How does a binder grip a surface that is both acidic and greasy? This site on the tr-type G domain of bovine mitochondrial elongation factor Tu is largely helical, with glutamates set among leucines and a methionine, beside a proline-containing loop. Covering the nonpolar groups risks stripping water from the carboxylates next to them.

Target sequence: KPHVNVGTIGHVDHGKTTLTAAITKILAEGGGAKFKKYEEIDNAPEERARGITINAAHVEYSTAARHYAHTDCPGHADYVKNMITGTAPLDGCILVVAANDGPMPQTREHLLLARQIGVEHVVVYVNKADAVQDSEMVELVELEIRELLTEFGYKGEETPIIVGSALCALEQRDPELGLKSVQKLLDAVDTYIPVPT

Starting nanobody (VHH): DVQLVESGGGLVQAGGSLRLSCAASGFNFDTLTMYWGRQAPGKGREWVSGIAPDSGKAAYASSVKGRFTISRDNAKNTLYLQMNNLKPEDTALYYCAKKVYDEEAYWYWGQGTQVTVSS

The predicted pose of the binder on its target:
Amino acid sequence: KPHVNVGTIGHVDHGKTTLTAAITKILAEGGGAKFKKYEEIDNAPEERARGITINAAHVEYSTAARHYAHTDCPGHADYVKNMITGTAPLDGCILVVAANDGPMPQTREHLLLARQIGVEHVVVYVNKADAVQDSEMVELVELEIRELLTEFGYKGEETPIIVGSALCALEQRDPELGLKSVQKLLDAVDTYIPVPT
Amino acid sequence: DVQLVESGGGLVQAGGSLRLSCAASGFNFDTLTMYWGRQAPGKGREWVSGIAPDSGKAAYASSVKGRFTISRDNAKNTLYLQMNNLKPEDTALYYCAKKVYDEEAYWYWGQGTQVTVSS
């Protein structure tokens, strides 16, 4: 199976880590992943980064088609450090945007940095869809996201956008927003983010 | 300076129509998604509709879908909301808005125009 490096990006509290956990849980139940403790999979030690500590979760998982090395940085500063000092450049990103907030300042900043360092493919997960009062207004968030992607030179109209709730997936409730949304995300990551050459 | 000035509100009977306008200045109107929101008495603000810069894509709240139509004229820097089949629950102060990323993603709202729908 090809090996692909991905990372989650997006504003703090939009659910990047919750989504990462949901992915590993769902794939572990299907036999394609094991969630490892942070200490067991941290491969950005201070010696490699020469005095820089990166607070990040590094997980590995497999779909039927690919092996993924997935980095999740909980804070904005950790994201910047990972992108500057990382030893395995990302082949693509998963942009996480909470449906009840829409794009926020770090959404814009993370996407700009990803573009500047050469990440050419982004898949979007619109999270926390269970927390909105009017599901039709999620279309407004999708409009905002496509415009933002286009502003930074991505193909906004072609970019996969999946709507769901990582929390619902973890808690095994509301399968359309939960489990099925994460399966759709994994399908989109498998097909939209290219295999590195 | 950014300005959003709404107009076209008024008193109308249920089933009637109004067309709201929003004159925009101080920014590149034709590059941004623009929005209408509203605030009913004693309630929080809610989104009504949004429209992409190229006028090709729009989104609507479920409560207004099929009755309201958002549009824009980029040559005139003007946003519109055509409101048909108005209901008493549409009574609100209506605002146009744009996103402001440089200030922690705050929304910039106009002053609003009052729409009152009598039964």
């Amino acid at each position: 199976k090809p090996h692909v490096n991905v990372g989650t990006i997006g504003h703090v509290d939009h659910g990047k880590t919750t989504l990462t956990a949901a992915i590993t849980k769902i794939l572990a139940e299907g036999g394609g992943a094991k969630f490892k403790k942070y200490e067991e999979i941290d491969n950005a030690p201070e010696e490699r980064a020469r005095g820089i500590t990166i607070n990040a979760a590094h997980v590995e998982y497999s779909t039927a088609a690919r092996h993924y090395a997935h980095t999740d940085c909980p804070g904005h500063a950790d994201y910047v450090k990972n992108m500057i000092t990382g030893t395995a450049p990302l082949d693509g990103c998963i942009l996480v945007v909470a449906a009840n907030d829409g794009p926020m300042p770090q959404t814009r900043e993370h996407l700009l940095l990803a573009r500047q360092i050469g990440v050419e493919h982004v898949v979007v997960y619109v999270n926390k869809a269970d927390a909105v009062q009017d599901s039709e207004m999620v279309e407004l968030v999708e409009l905002e996201i496509r415009e933002l992607l286009t502003e930074f030179g991505y193909k906004g109209e072609e970019t996969p956008i999946i709507v769901g709730s990582a929390l619902c997936a973890l808690e095994q409730r509301d399968p359309e927003l939960g489990l099925k949304s994460v399966q759709k995300l994994l399908d989109a990551v498998d097909t939209y983010i290219p295999v590195p050459t | 300076d950014v300005q959003l000035v709404e107009s076209g509100g008024g008193l109308v009977q249920a089933g009637g129509s109004l067309r709201l306008s929003c004159a925009a200045s101080g920014f590149n109107f034709d590059t941004l998604t623009m929005y209408w929101g509203r605030q009913a008495p004693g309630k929080g603000r809610e989104w009504v509709s949004g429209i992409a810069p190229d006028s090709g894509k729009a989104a609507y709240a479920s409560s207004v879908k099929g009755r309201f139509t958002i549009s824009r004229d980029n040559a005139k820097n003007t946003l519109y909301l055509q409101m048909n089949n108005l209901k008493p629950e549409d009574t609100a102060l209506y605002y146009c808005a744009k996103k402001v990323y440089d200030e922690e993603a705050y929304w910039y709202w106009g002053q609003g125009t009052q729409v009152t729908v009598s039964s």

All structures and binding outcomes here are computed rather than measured. Numbering runs sequentially along each chain, without an antibody scheme. Each design is made from, and compared with, the best so far, called the template.

## Design 1

Q: Binder N28, in CDR1, has no steady target contact. Does N28T weaken or strengthen binding?

A: Neither; predicted binding is steady, and the template stays. Threonine makes no lasting contact either, which probably explains the indifference.

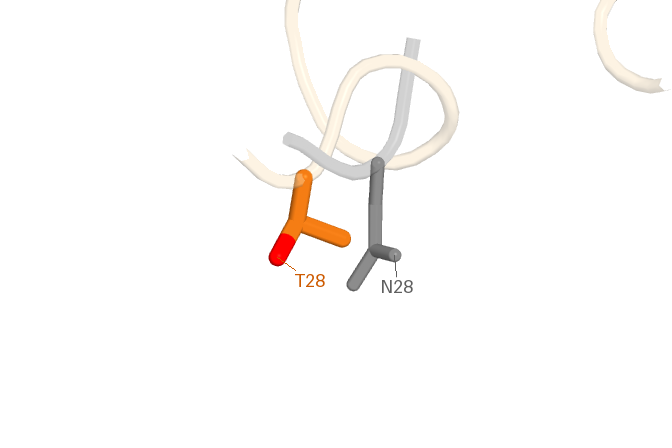
N28T, old side chain gray and new orange, with no target residue (blue in other close-ups) near enough to draw. Throughout, dashed lines are the polar contacts of just the one model drawn; some don't hold up in repeat predictions, and the text doesn't count them.

## Design 2

Q: Binder P53, in CDR2, rests against target E147, while binder N28 lies off the interface. Could you tell me whether N28T+P53V improves affinity?

A: No, predicted affinity is steady, and neither mutation is kept. Valine still lies against target E147 and adds a backbone hydrogen bond to it, plausibly through the amide hydrogen that proline lacks. Lost framework contacts may offset this.

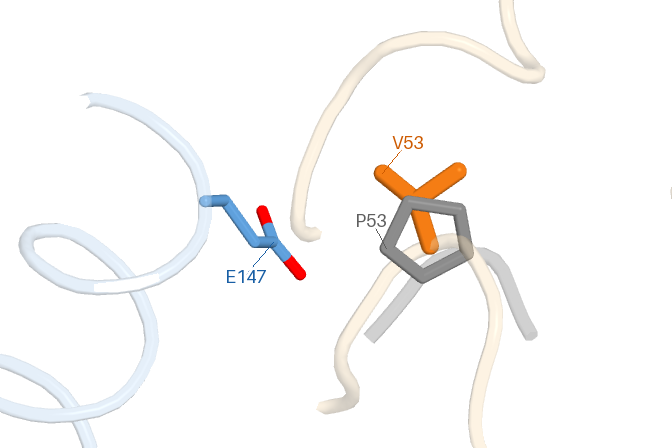
P53V beside target E147.

## Design 3

Q: Binder T33, in CDR1, grazes target L143 and E147. Does T33Y make this a better binder?

A: No, probably a worse one by prediction, so the template stays. Tyrosine lies against target L140 and E144 and hydrogen-bonds to E147, but the pose shifts. The ring may be too large to fit without displacing the binder.

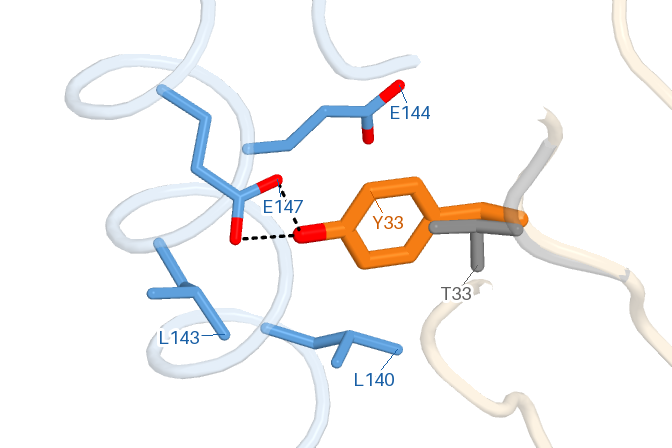
T33Y with target L140, L143, E144 and E147, the old binder overlaid on the new pose.

## Design 4

Q: Binder Y101, in CDR3, sits against target P103 and R108. True or false: the Y101Q variant binds less tightly than the template.

A: True, it is predicted to bind less tightly and is set aside. Glutamine touches and hydrogen-bonds to target R108 but gives up P103. An aromatic face likely suits that proline better than a small amide does.

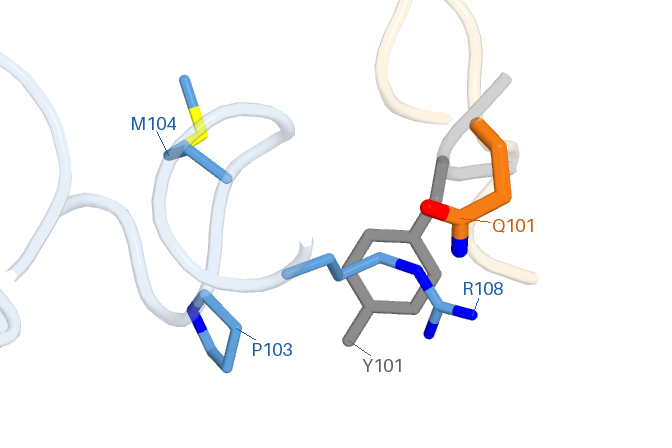
Y101Q with target P103, M104 and R108.

## Design 5

Q: Binder K57, in CDR2, forms a salt bridge with target E157. Does K57Y weaken or strengthen binding?

A: It weakens predicted binding greatly, and lysine stays. No reliable pose emerges, so there are no new contacts to read. Replacing a flexible cation with a neutral ring may be costly on so acidic a surface.

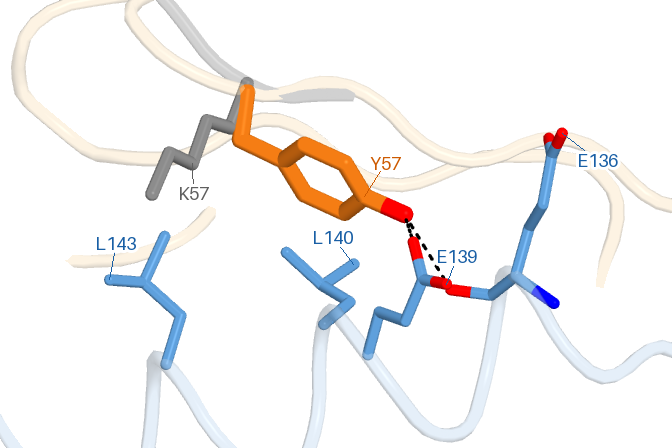
K57Y with target E136, E139, L140 and L143, the old binder overlaid on the new pose.

## Design 6

Q: Binder K99, in CDR3, pairs with target E144 and hydrogen-bonds to the backbone of target P103. Would you tell me whether K99R improves affinity?

A: No, computed affinity is steady, and the template stays. Arginine reproduces both the salt bridge and the hydrogen bond, suggesting that either long cation serves.

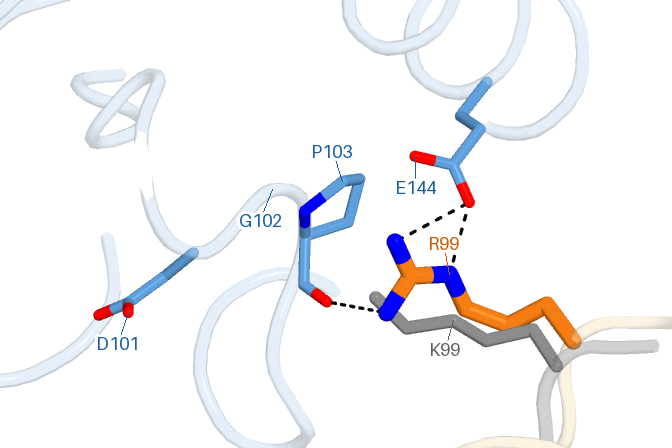
K99R with target D101, G102, P103 and E144.

## Design 7

Q: Binder A105, in CDR3, nestles against target M104 and P105. Does A105V make this a better binder?

A: No, a far worse one in the prediction, so alanine stays. The variant has no trustworthy bound pose. Valine's branched side chain may be hard to accommodate against the target loop.

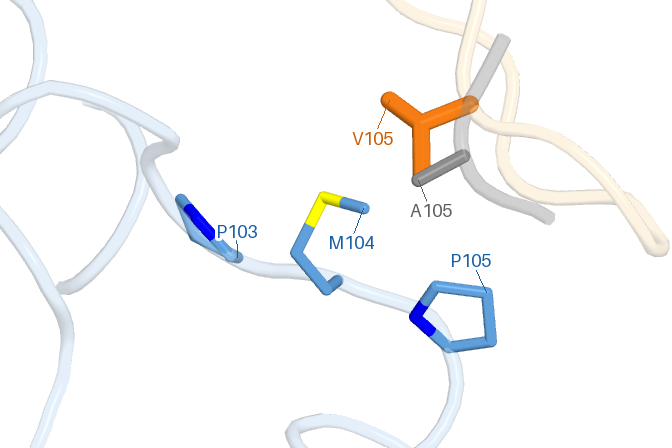
A105V with target P103, M104 and P105.

## Design 8

Q: In CDR1, binder L32 has no steady contact, and T33 only brushes target L143 and E147. True or false: L32K+T33V binds less tightly than the template.

A: False; it is predicted to bind far more tightly and becomes the template. Valine settles against target L143 and E147, with a backbone hydrogen bond to E147, which the lysine just reaches. Swapping a hydroxyl for a methyl may suit the target leucine, and a cation may suit the acidic surroundings, but this pair cannot apportion the credit.

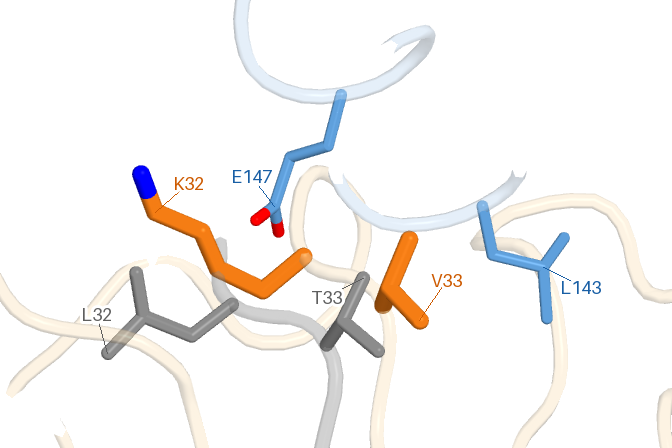
L32K+T33V with target L143 and E147.

## Design 9

Q: Binder K32 grazes target E147, and binder E104, in CDR3, has no steady contact. Does K32L+E104G weaken or strengthen binding?

A: It weakens modelled binding and is not kept. Leucine still grazes target E147, glycine makes no lasting contact, and binder W107 loses its contact with target E144. Either leucine's return or a floppier CDR3 could be responsible.

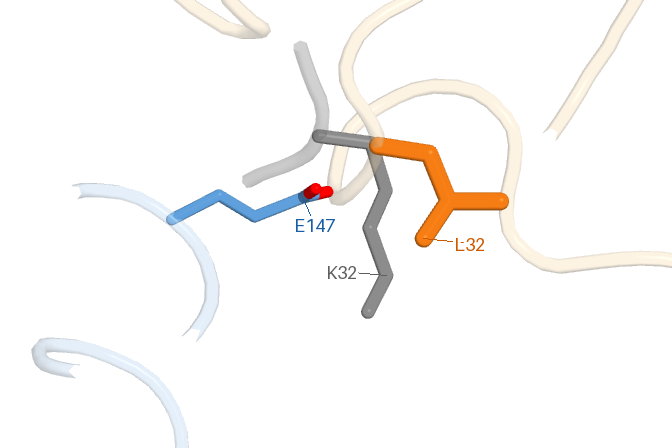
K32L beside target E147.

## Design 10

Q: Binder K32 brushes target E147, while binder Y35, also in CDR1, lies against target L140 and E144. Could you tell me whether K32D+Y35P improves affinity?

A: No, predicted affinity is steady, and the template stays. Aspartate has no steady contact, and proline scarcely reaches target L140. The pose shifts, moving binder V33 from target L143 and E147 to E144. New packing may compensate for what is lost.

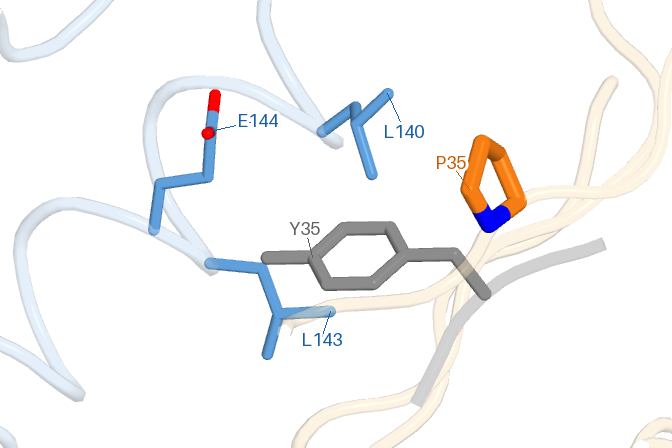
Y35P with target L140, L143 and E144.

## Design 11

Q: Binder K32 makes only glancing contact with target E147. Does K32L alone make this a better binder?

A: No, a worse one as computed, so lysine stays. Leucine finds no steady partner, and binder V33 loses its packing with target L143 and its hydrogen bond to target E147. Position 32 therefore appears to contribute to the gain in design 8, perhaps by influencing how its neighbor sits.

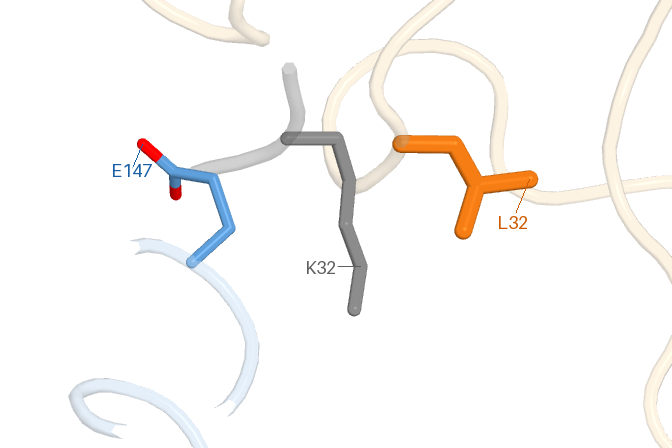
K32L with target E147.

## Design 12

Q: In this template, binder K57 rests on target L143, and binder Y106, in CDR3, on target M104 and P105. True or false: K57M+Y106F binds less tightly than the template.

A: True, it is predicted to bind far less tightly and is dropped. There is no dependable pose to inspect. Losing the charge at 57 is a plausible cause, echoing K57Y, but the missing hydroxyl at 106 cannot be excluded.

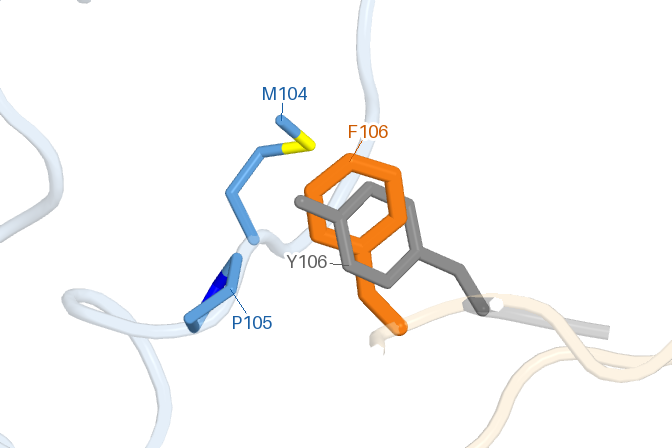
Y106F with target M104 and P105.

## Design 13

Q: Binder K57 leans on target L143. Does K57R weaken or strengthen binding?

A: It strengthens predicted binding and joins the template. Arginine lies along target L143, R146 and E157, forming a salt bridge with E157. Its reach and broad charged group apparently outweigh the nearby like charge of target R146. Meanwhile, binder Y106 loses contact with the target loop.

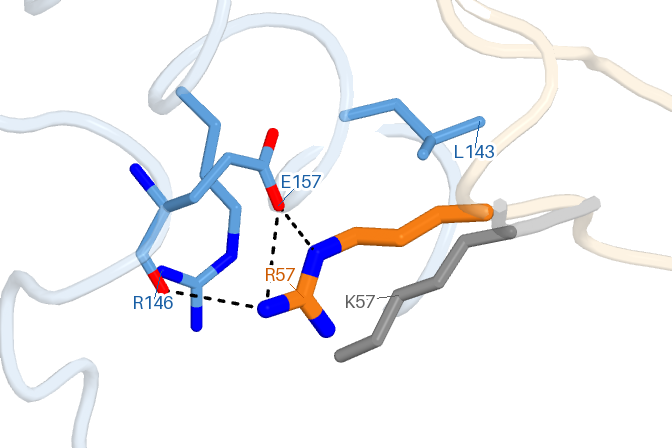
K57R with target L143, R146 and E157.

## Design 14

Q: Binder G56, in CDR2, has no steady contact, and binder A105 meets target M104 and P105. Would you tell me whether G56R+A105V improves affinity?

A: No, predicted affinity drops, and neither is kept. Arginine finds no partner. Valine retains alanine's contacts, but binder Y101 loses target P103 and M104, and binder W107 loses target E144. Valine may disturb CDR3, consistent with design 7, though G56R could share the blame.

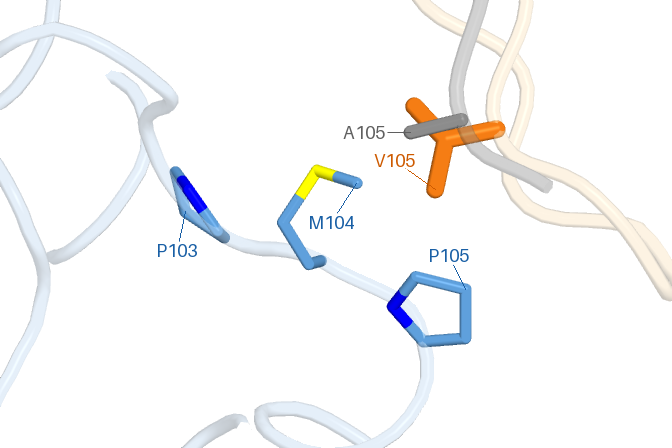
A105V beside target P103, M104 and P105.

## Design 15

Q: Neither binder S55, in CDR2, nor binder Y106 now has a steady target contact. Does S55G+Y106T make this a better binder?

A: Yes, slightly, by prediction, and both enter the template. Neither new residue shows a steady contact in this comparison, although binder K32 gains a salt bridge with target E147. The effect may be indirect; contacts at the mutated positions do not explain it.

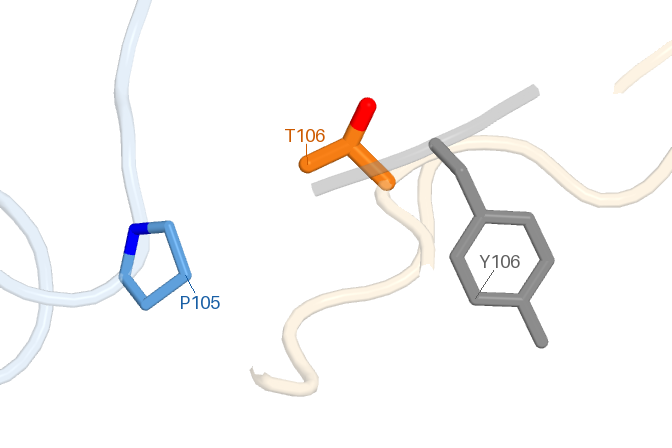
Y106T beside target P105.

## Design 16

Q: Binder V33 sits against target L143 and E147. True or false: V33A binds less tightly than the template.

A: False; it is predicted to bind slightly more tightly and is carried forward. Alanine gives up that packing but makes a backbone hydrogen bond to target E147. Binder Y35 gains contact with target L143 and a hydrogen bond to the backbone of target E144. A smaller side chain may let CDR1 settle closer to the helix.

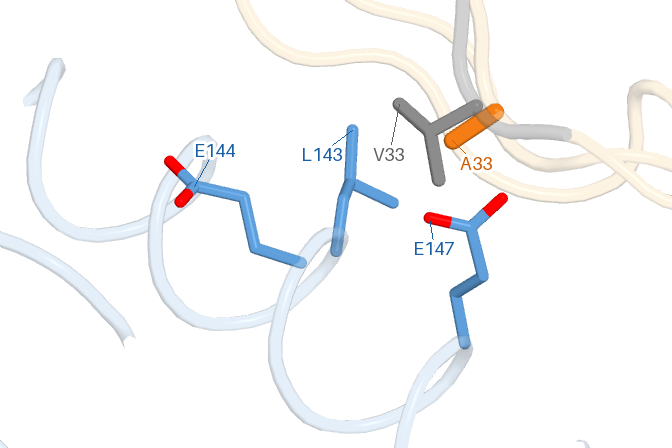
V33A with target L143, E144 and E147.

## Design 17

Q: Binder K32 now lies against target E147 and forms a salt bridge with it. Does K32L weaken or strengthen binding?

A: It slightly weakens computed binding, and lysine stays. Leucine still touches target E147 but cannot pair with its charge. A purely nonpolar side chain may be a poor neighbor for that carboxylate.

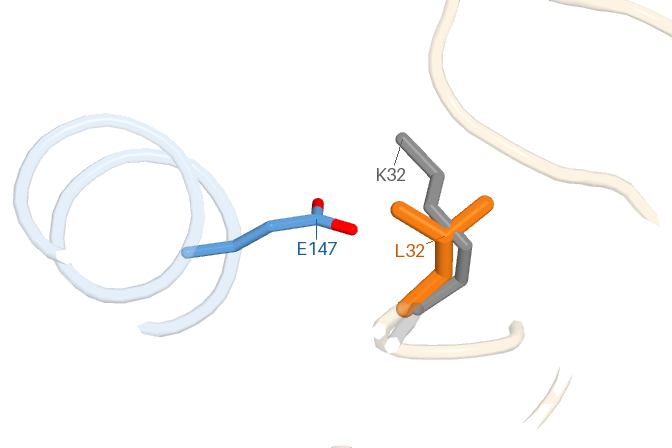
K32L next to target E147.

## Design 18

Q: Binder K32 has the same packing and salt bridge with target E147. Could you tell me whether K32T improves affinity?

A: No, predicted affinity is steady, and the template stays. Threonine hardly reaches target E147, so the salt bridge appears dispensable. Leucine's penalty may owe more to its greasiness or shape than to the missing charge.

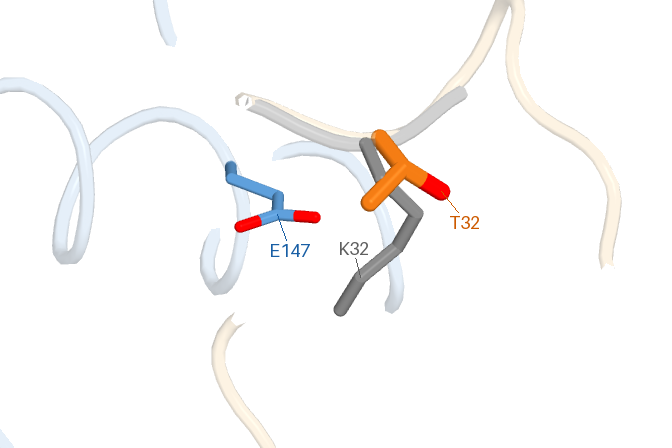
K32T beside target E147.

## Design 19

Q: Binder K32 pairs with target E147, to which binder A33 makes a backbone hydrogen bond. Does K32L+A33I make this a better binder?

A: No, a worse one as modelled, and it is not kept. Leucine has no steady contact, while isoleucine presses on target L143, E144 and E147. The pose shifts, and binder Y35 loses the contacts gained in design 16. Since K32L alone costs only a little, bulk at 33 probably adds to the penalty.

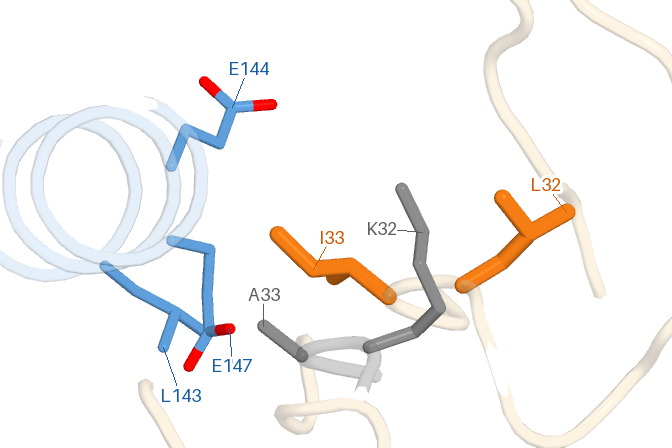
K32L+A33I with target L143, E144 and E147.

## What the target favors

The best overall is design 16, carrying L32K+T33A+S55G+K57R+Y106T. It is predicted to bind far better than the starting nanobody, with a confidently modelled interface.

Final sequence: DVQLVESGGGLVQAGGSLRLSCAASGFNFDTKAMYWGRQAPGKGREWVSGIAPDGGRAAYASSVKGRFTISRDNAKNTLYLQMNNLKPEDTALYYCAKKVYDEEATWYWGQGTQVTVSS

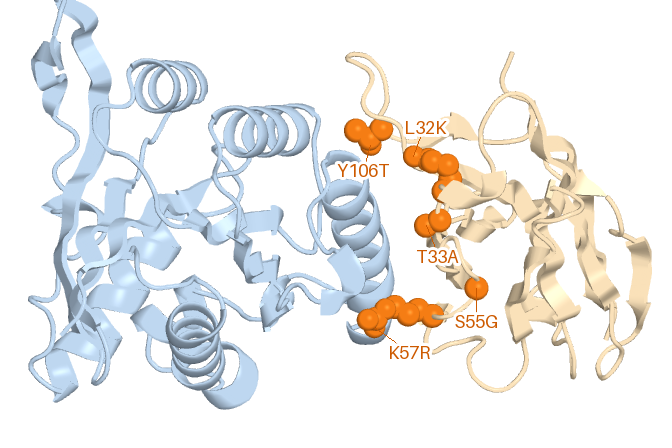
The final complex, target pale blue and binder pale orange, with side chains that differ from the start as orange spheres.

The predictions favor long cations facing the target's glutamates. Binder position 57 does best with arginine, which reaches target E157, while position 99 accepts lysine or arginine against target E144. At binder 32, lysine and threonine do about equally well.

On the target helix, they favor a small residue at binder 33, whose backbone bonds to target E147, while binder Y35 covers target L140 and L143. That tyrosine may be replaceable, given design 10. Against the target's P103 to P105 loop, they favor an aromatic ring at binder 101 and alanine at 105. Contacts untested by mutation round out the interface, including binder W47 with target L140, binder S62 with target D134, binder K65 with target E136 and binder W107 with target E144.

The predictions disfavor leucine at binder 32, glutamine at 101, valine at 105, and probably bulky residues at 33 and uncharged ones at 57. Adding contacts at one position seems to help little if the neighboring residues lose theirs.